# Fitting a nanobody to a stress-response A/B barrel protein

How does a binder cover greasy side chains when polar ones sit right beside them? Burying hydrocarbon is generally favorable, but a hydroxyl or amide taken out of water needs a new hydrogen-bond partner. That was the problem posed by our target, a stress-response A/B barrel domain-containing protein from rosids, at a site where helices meet a strand.

Here is the target: MGEFKHLVIVKFKEDVVVEDILKDLEKMVAEIDSVKSFEWGQDLESPEMLRQGFTHAFLTTFDKKEDYTVFVGHPKHQEFSATFSTVLEKIVLLDFPATLVKPPPKAPAEEPPATLNDQK

And here is the starting nanobody: QLQLVESGGGLVQAGGSLRLSCTASGSIIAMGWFRQGPGKEREFVAYIFRNFDYEYYADSVKGRFTISRDNAKNTLYLQMNSLKSEDTAVYYCAASKSFSFTGSTVWGKGTRVTVSS

Predicted starting complex, target first:
Amino acid sequence: MGEFKHLVIVKFKEDVVVEDILKDLEKMVAEIDSVKSFEWGQDLESPEMLRQGFTHAFLTTFDKKEDYTVFVGHPKHQEFSATFSTVLEKIVLLDFPATLVKPPPKAPAEEPPATLNDQK
Amino acid sequence: QLQLVESGGGLVQAGGSLRLSCTASGSIIAMGWFRQGPGKEREFVAYIFRNFDYEYYADSVKGRFTISRDNAKNTLYLQMNSLKSEDTAVYYCAASKSFSFTGSTVWGKGTRVTVSS
């Protein structure tokens, strides 16, 4: 089974101190063990018509859907979500089992032989 | 504890109208209506968010049903017009403390809607 992804794309309301919200979000995620990884970013260069006004994306990765269900029901997530829901102008959510098509390169299985030691 | 109290169900002739209400007793982010017809699984009807104006409808009810909210009363409404026999179901109010209805959904007891031909 592949990983499960929780993708959130938002535009914040005017006058929101976004840095404070991001700090609270990072804290909430760090407190919930079912999260495998979390990353976010602000749009840099997308054309406005294609971006449709959205500014930030958040990607939470879980080993399996059951971990996502634990995350959504967690008291710390519910506490943060109550605040988060008041600061957004708009939101898109996509929750999906990932289809891994091009896996990342694997690390070498063993350290390669030390050719300097062997050649001399 | 979050609790939901539905009202407004009943018997109505095809082409008629009903308005469902649901009052929540606690903090919520999203509320919606689901329904379960005879011999069918529970299906999505419509939902709305407390803090911004997203409204979503199932294709089978678009143009006939209107969801709305009164945040001061913590109450959700479903205006059902042009009712069809296929709309016969138990209608459930649902509320969530998250942006999705997965993992944190609270359900009402349901209110029965019967549409006669």

Numbering runs sequentially along each chain, with no antibody scheme. Nothing was tested at the bench: all structures and effects on binding were computed.

At the outset, binder Phe99 lay against the target's Phe84, Ser85, Leu88, Ile91 and Leu93. Binder Phe52 and Tyr54 met the strand at target Ile91, while binder Asn51 and Ser100 hydrogen-bonded to target Ser85 and Tyr68, respectively. A script made each round's edits on the current lead, the best design so far.

## Tyr54Leu, Ser98Thr, Phe99Ala and Ser100Arg

For the variant with Tyr54Leu, Ser98Thr, Phe99Ala and Ser100Arg, predicted binding strength shrank sharply, so the starting design stayed. The variant could not be placed reliably. Removing the Phe99 ring plausibly emptied the target's hydrophobic patch, though the edits also put hydrogen bonds to target Ile91 and Tyr68 at risk.

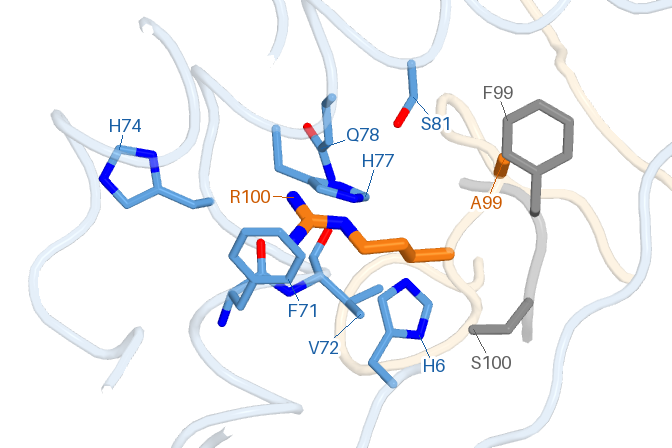
Phe99Ala and Ser100Arg laid onto the earlier pose, with old side chains gray, new ones orange, and target residues, including Val72, His77 and Gln78, blue. These views use one predicted model apiece and draw its polar contacts as dashes; the description keeps to bonds found in a majority of the models.

## Phe52Trp, Lys97His, Phe99Val and Thr102Tyr

With Phe52Trp, Lys97His, Phe99Val and Thr102Tyr, the binder was predicted to hold the target far less firmly, and the edits were dropped. No trustworthy arrangement emerged. Position 99 had again lost its ring, but bulkier residues facing target Ile91 and Tyr68, or the change beside target Gln78, could also have mattered.

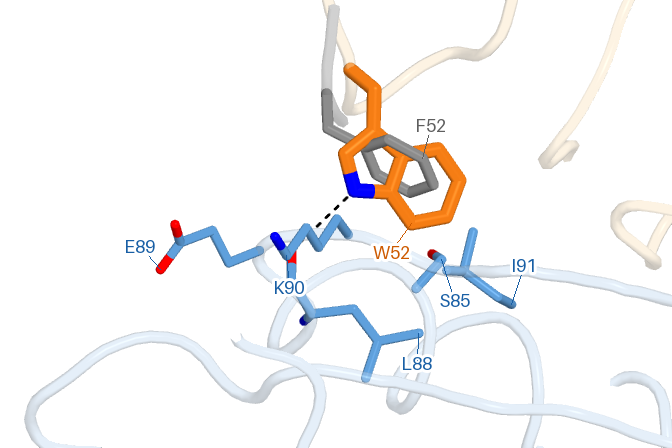
Phe52Trp beside target Leu88, Glu89, Lys90 and Ile91.

## Phe52Ile and Ser98Thr

Modeling suggested that, with Phe52Ile and Ser98Thr, the binder roughly retained its affinity, leaving the current lead in place. Where phenylalanine had met target Ile91, isoleucine also reached Leu88 and Glu89, and threonine settled against target His77. However, the hydrogen bonds from binder Tyr54 and Ser100 disappeared, perhaps cancelling the added packing.

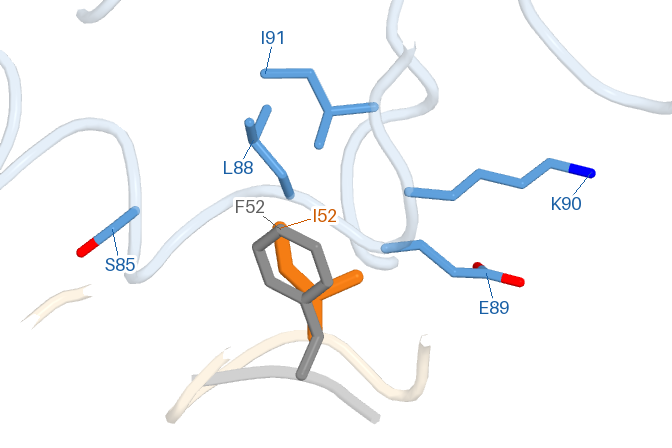
Phe52Ile with target Leu88, Glu89 and Ile91.

## Ile29Val, Phe52Ile, Gly103Val and Thr105Pro

Bearing Ile29Val, Phe52Ile, Gly103Val and Thr105Pro, the binder was expected to bind more strongly, and it became the current lead. Glycine 103 had only skimmed the target, whereas valine rested against its Tyr68, Thr69 and Val72. That new nonpolar cover is an appealing explanation, though it was never isolated.

Binder Val29 kept target Ser81 and Ser85, position 52 traded target Ile91 for Leu88, and Pro105 made no lasting contact. Elsewhere, binder Ser100 picked up target Val72, while binder Tyr54 and Thr102 lost contacts.

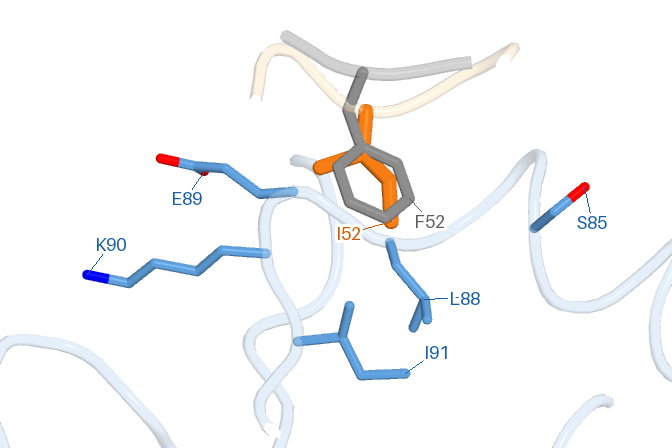
Phe52Ile near target Ser85, Leu88 and Ile91.

## Asn51Asp

Against the current lead, the predicted outcome for Asn51Asp was a wash, and asparagine stayed. Aspartate preserved the hydrogen bond to target Ser85 and the fit against Ser85 and Thr86, although a backbone hydrogen bond to target Lys13 went missing. Its similar shape and ability to accept hydrogen bonds probably sufficed.

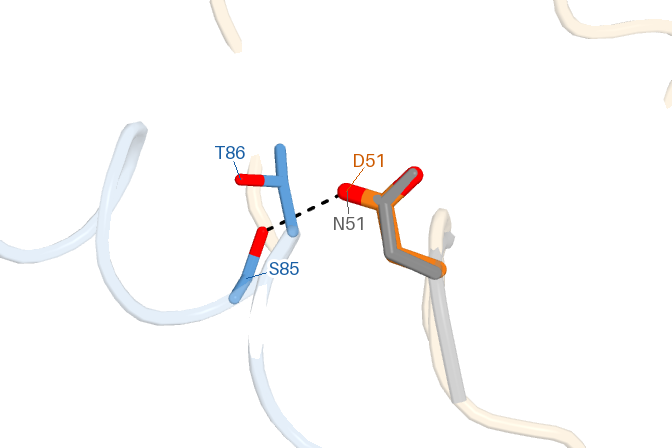
Asn51Asp beside target Ser85 and Thr86.

## Ser98Thr

For the Ser98Thr variant, computed binding strength grew, and the edit was carried forward. Serine had merely brushed target Val72, His77 and Ser81; threonine nestled against His77, Gln78 and Ser81. This round isolated one added methyl group, which likely filled space along the helix while leaving a hydroxyl in polar surroundings.

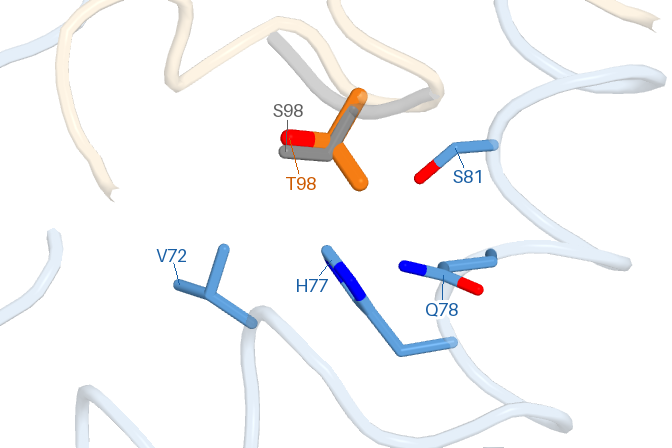
Ser98Thr among target Val72, His77, Gln78 and Ser81.

## Val29Tyr and Lys97Leu

With Val29Tyr and Lys97Leu, the modeled binder held the target far less firmly, and neither edit was kept. Valine had fitted against target Ser81 and Ser85, and lysine against target Gln78, but the variant's placement was uncertain. Tyrosine may have crowded the helix, or leucine may have suited the polar glutamine poorly.

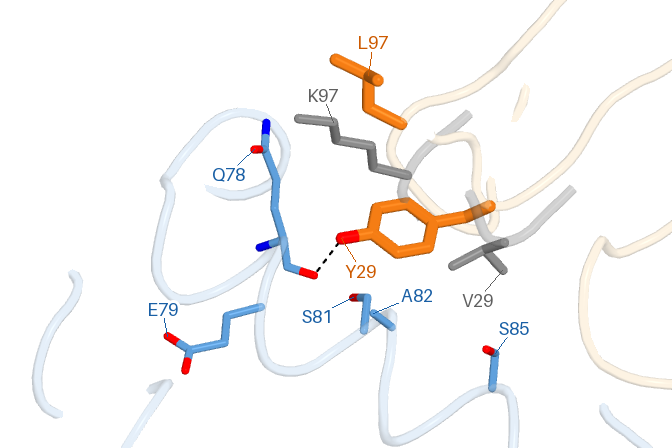
Val29Tyr and Lys97Leu near target Gln78, Glu79, Ser81 and Ser85.

## Ser27Val and Val29Ile

Modeling suggested that Ser27Val and Val29Ile cost the binder affinity, so the current lead stood. Position 27 lost its faint touch on target Ala82. Isoleucine met the same target serines as valine, yet binder Thr98 slipped away from target Gln78 and Ser81. Either edit might have nudged the binder along the helix.

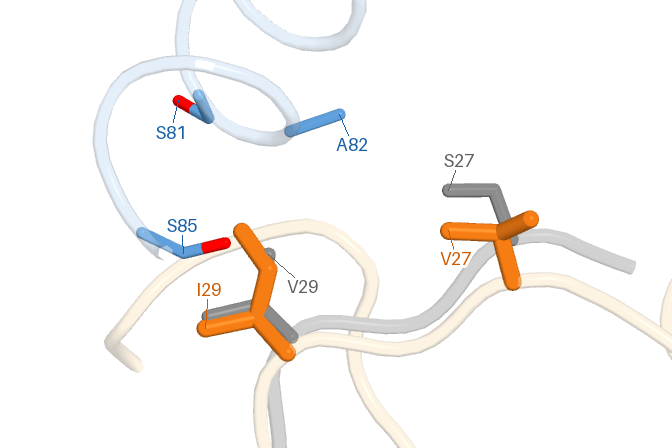
Val29Ile and Ser27Val by target Ser81, Ala82 and Ser85.

## Ser27Gly, Asn51Tyr, Ile52Val and Ser100Lys

Bearing Ser27Gly, Asn51Tyr, Ile52Val and Ser100Lys, the binder was predicted to bind much less strongly and was set aside. There was no dependable complex to inspect. The small residues that had hydrogen-bonded to target Ser85 and Tyr68 both became much larger, so crowding was one possible cause.

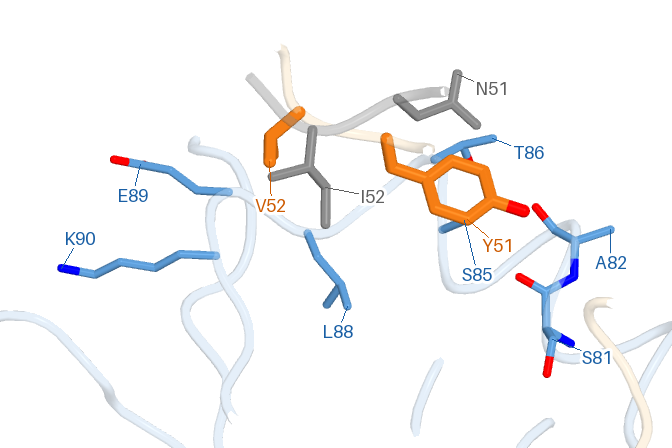
Asn51Tyr and Ile52Val laid onto the earlier pose, near target Ser85, Thr86 and Leu88.

## Ile28Thr, Tyr54Ser and Glu55Ser

The computed outcome for Ile28Thr, Tyr54Ser and Glu55Ser was a gain over the current lead, and all three were adopted. None of these positions held a persistent target contact just before or after the edits, so the contacts did not explain this result.

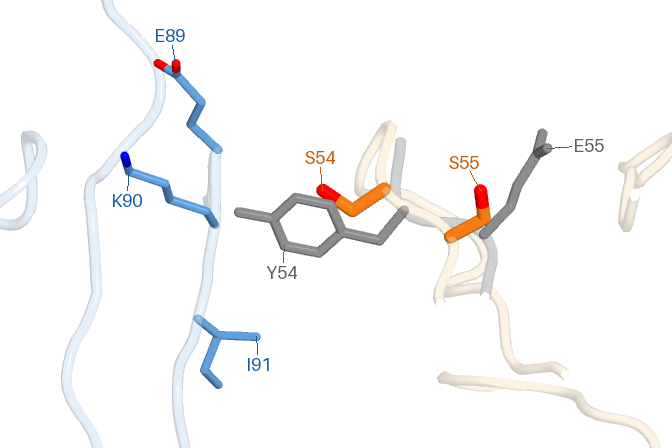
Tyr54Ser and Glu55Ser with target Glu89, Lys90 and Ile91.

## Ala30Ile and Ser100Thr

For the Ala30Ile and Ser100Thr variant, predicted binding strength rose, making it the current lead. Position 30 had no stable target contact either way, and Thr100 gave up serine's hydrogen bond to target Tyr68, only grazing that residue and Val72. Meanwhile, target Ser81 passed from binder Thr98 to Phe99, and binder Val103 renewed contact with target Thr69. The benefit may therefore have been indirect, through a resettling of the loops.

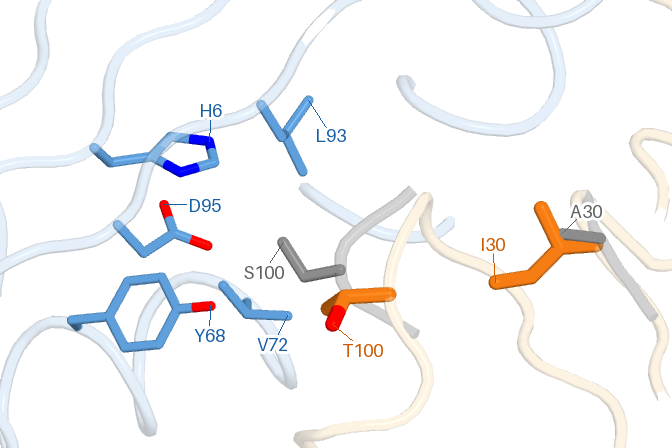
Ser100Thr and Ala30Ile with target Tyr68, Val72 and Leu93.

## Ile52Val

With Ile52Val, the binder was expected to hold the target less firmly, and isoleucine stayed. Both side chains touched target Leu88, so no partner was lost. Valine is one carbon smaller and presumably covered that leucine less fully.

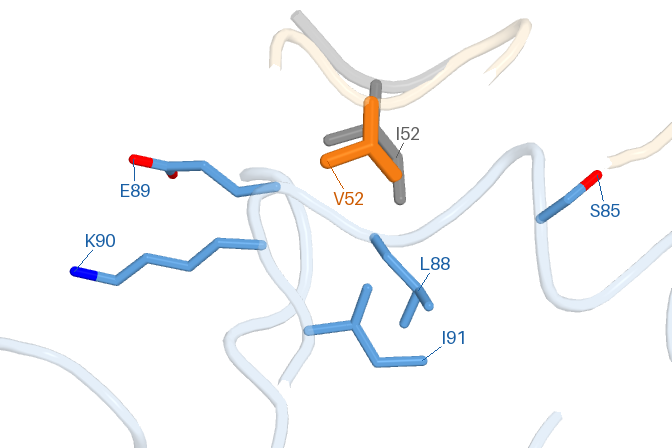
Ile52Val beside target Leu88, Glu89 and Ile91.

## Asn51Ser and Ile52Gln

Modeling suggested a large loss of affinity upon Asn51Ser and Ile52Gln, and both were discarded. Asparagine had engaged target Lys13, Ser85 and Thr86, and isoleucine target Leu88. Neither replacement kept a regular partner, and binder Arg50 moved against target Ser85. Serine may have been too short, or glutamine too polar for the leucine.

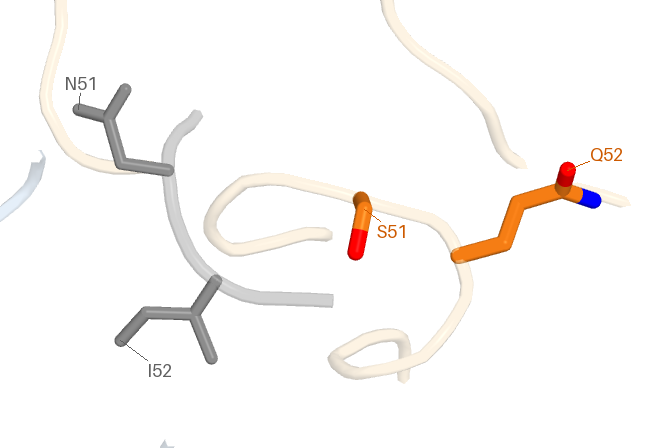
Asn51Ser and Ile52Gln, with the old binder laid onto the new pose and no target residue close enough to draw.

## Val29Ser, Asn51Thr and Thr102Ile

Carrying Val29Ser, Asn51Thr and Thr102Ile, the binder bound far less strongly in the prediction, so the current lead remained. Ser29 hydrogen-bonded to target Ser85, and Thr51 to that residue's backbone, but both positions lost their close packing, and the bond to target Lys13 vanished. Position 102 lost its light touch on target Tyr68, while binder Ile52 gained target Glu89. The new contacts apparently could not replace the old fit.

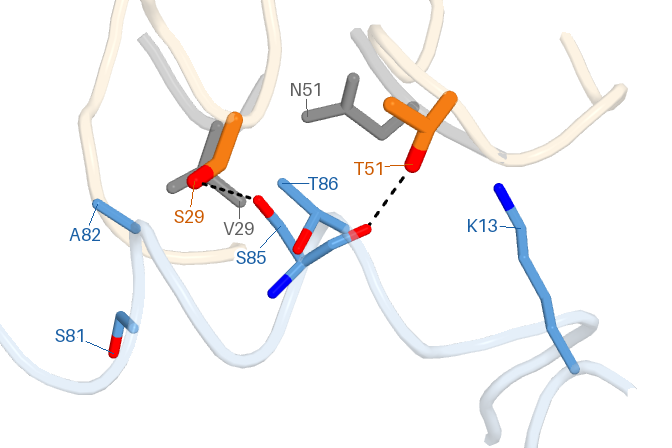
Asn51Thr and Val29Ser near target Lys13, Ser81, Ser85 and Thr86.

## Val29Thr, Phe49Asn and Thr98Asn

Relative to the current lead, the predicted outcome for Val29Thr, Phe49Asn and Thr98Asn was a heavy loss, and none was retained. The binding geometry was left unresolved. Each edit made a contacting residue more polar, including the ring that had covered target Ile91, which probably made burial more costly.

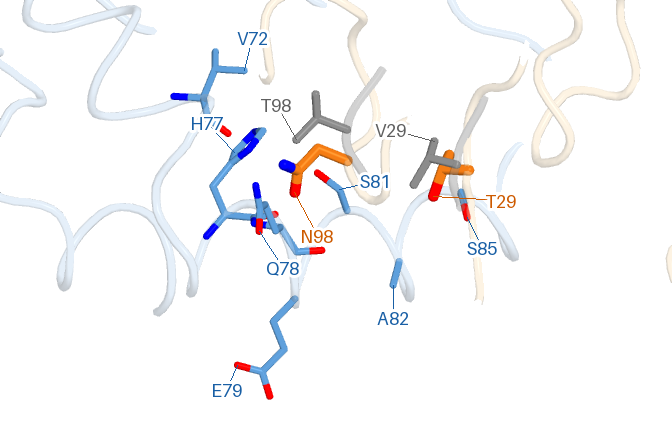
Thr98Asn and Val29Thr laid onto the earlier pose, near target His77, Gln78, Ser81 and Ser85.

## Asn51Thr, Thr98Leu, Phe99Tyr and Thr100Val

For the variant with Asn51Thr, Thr98Leu, Phe99Tyr and Thr100Val, computed binding strength fell steeply, and the edits were dropped. Without a credible placement, the cause stayed open. Tyrosine may have pushed a hydroxyl into the target's hydrophobic patch, leucine may have overfilled the space by target His77, or Asn51's hydrogen bonds may have been missed.

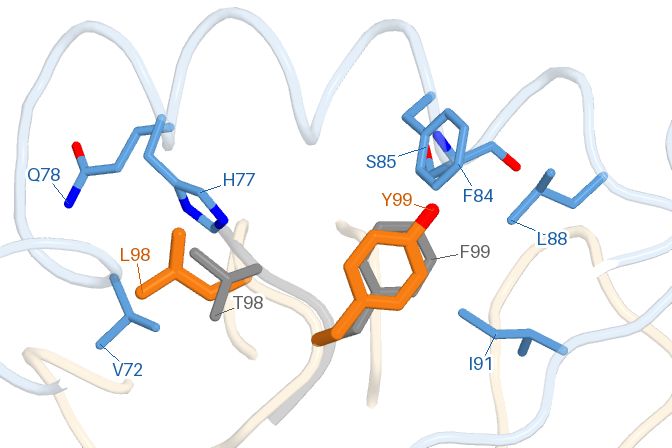
Phe99Tyr and Thr98Leu among target His77, Phe84, Leu88 and Ile91.

## Ile52Leu, Lys97Asn, Thr98Val and Val103Ile

With Ile52Leu, Lys97Asn, Thr98Val and Val103Ile, the binder was predicted to hold the target much less firmly, and the current lead stood. Positions 52, 98 and 103 kept their partners, with Leu52 adding target Glu89. Asn97 only skirted target Gln78, Ser81 and Ala82, where lysine had lain against Gln78. Losing lysine's reach or threonine's hydroxyl may have mattered, but this round could not separate the edits.

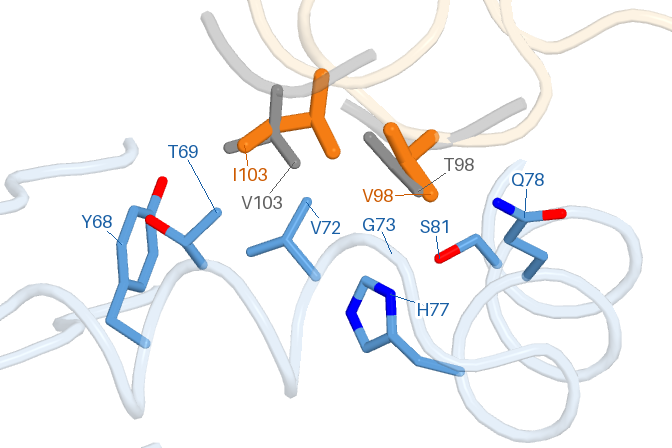
Thr98Val and Val103Ile by target Thr69, Val72, His77 and Gln78.

## The edits taken together

The best design combined Ile28Thr, Ile29Val, Ala30Ile, Phe52Ile, Tyr54Ser, Glu55Ser, Ser98Thr, Ser100Thr, Gly103Val and Thr105Pro. Its predicted binding was far better than the starting design's, with moderate confidence in the modeled interface.

Here is its sequence: QLQLVESGGGLVQAGGSLRLSCTASGSTVIMGWFRQGPGKEREFVAYIFRNIDSSYYADSVKGRFTISRDNAKNTLYLQMNSLKSEDTAVYYCAASKTFTFTVSPVWGKGTRVTVSS

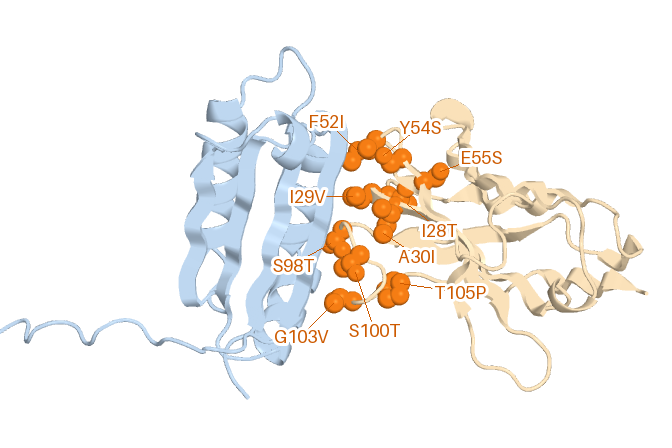
The whole final complex, with the target pale blue, the binder pale orange, and side chains that differ from the start as orange spheres.

So what did this target want? The predictions favored designs that kept binder Phe99 on the patch formed by target Phe84, Leu88, Ile91 and Leu93, flanked by binder Phe49 and Ile52. Along the target's helices, they favored binders with compact valines at 29 and 103, threonine at 98 and a long lysine at 97.

Single edits gave the clearest predicted preferences: threonine over serine at 98, isoleucine over valine at 52, and either asparagine or aspartate at 51 to hydrogen-bond with target Ser85. The warnings from grouped edits were less specific, but the predictions argued against replacing the binder's Phe99, putting large rings at 29 or 51, and trading its nonpolar contacts at 29, 49 or 52 for polar ones.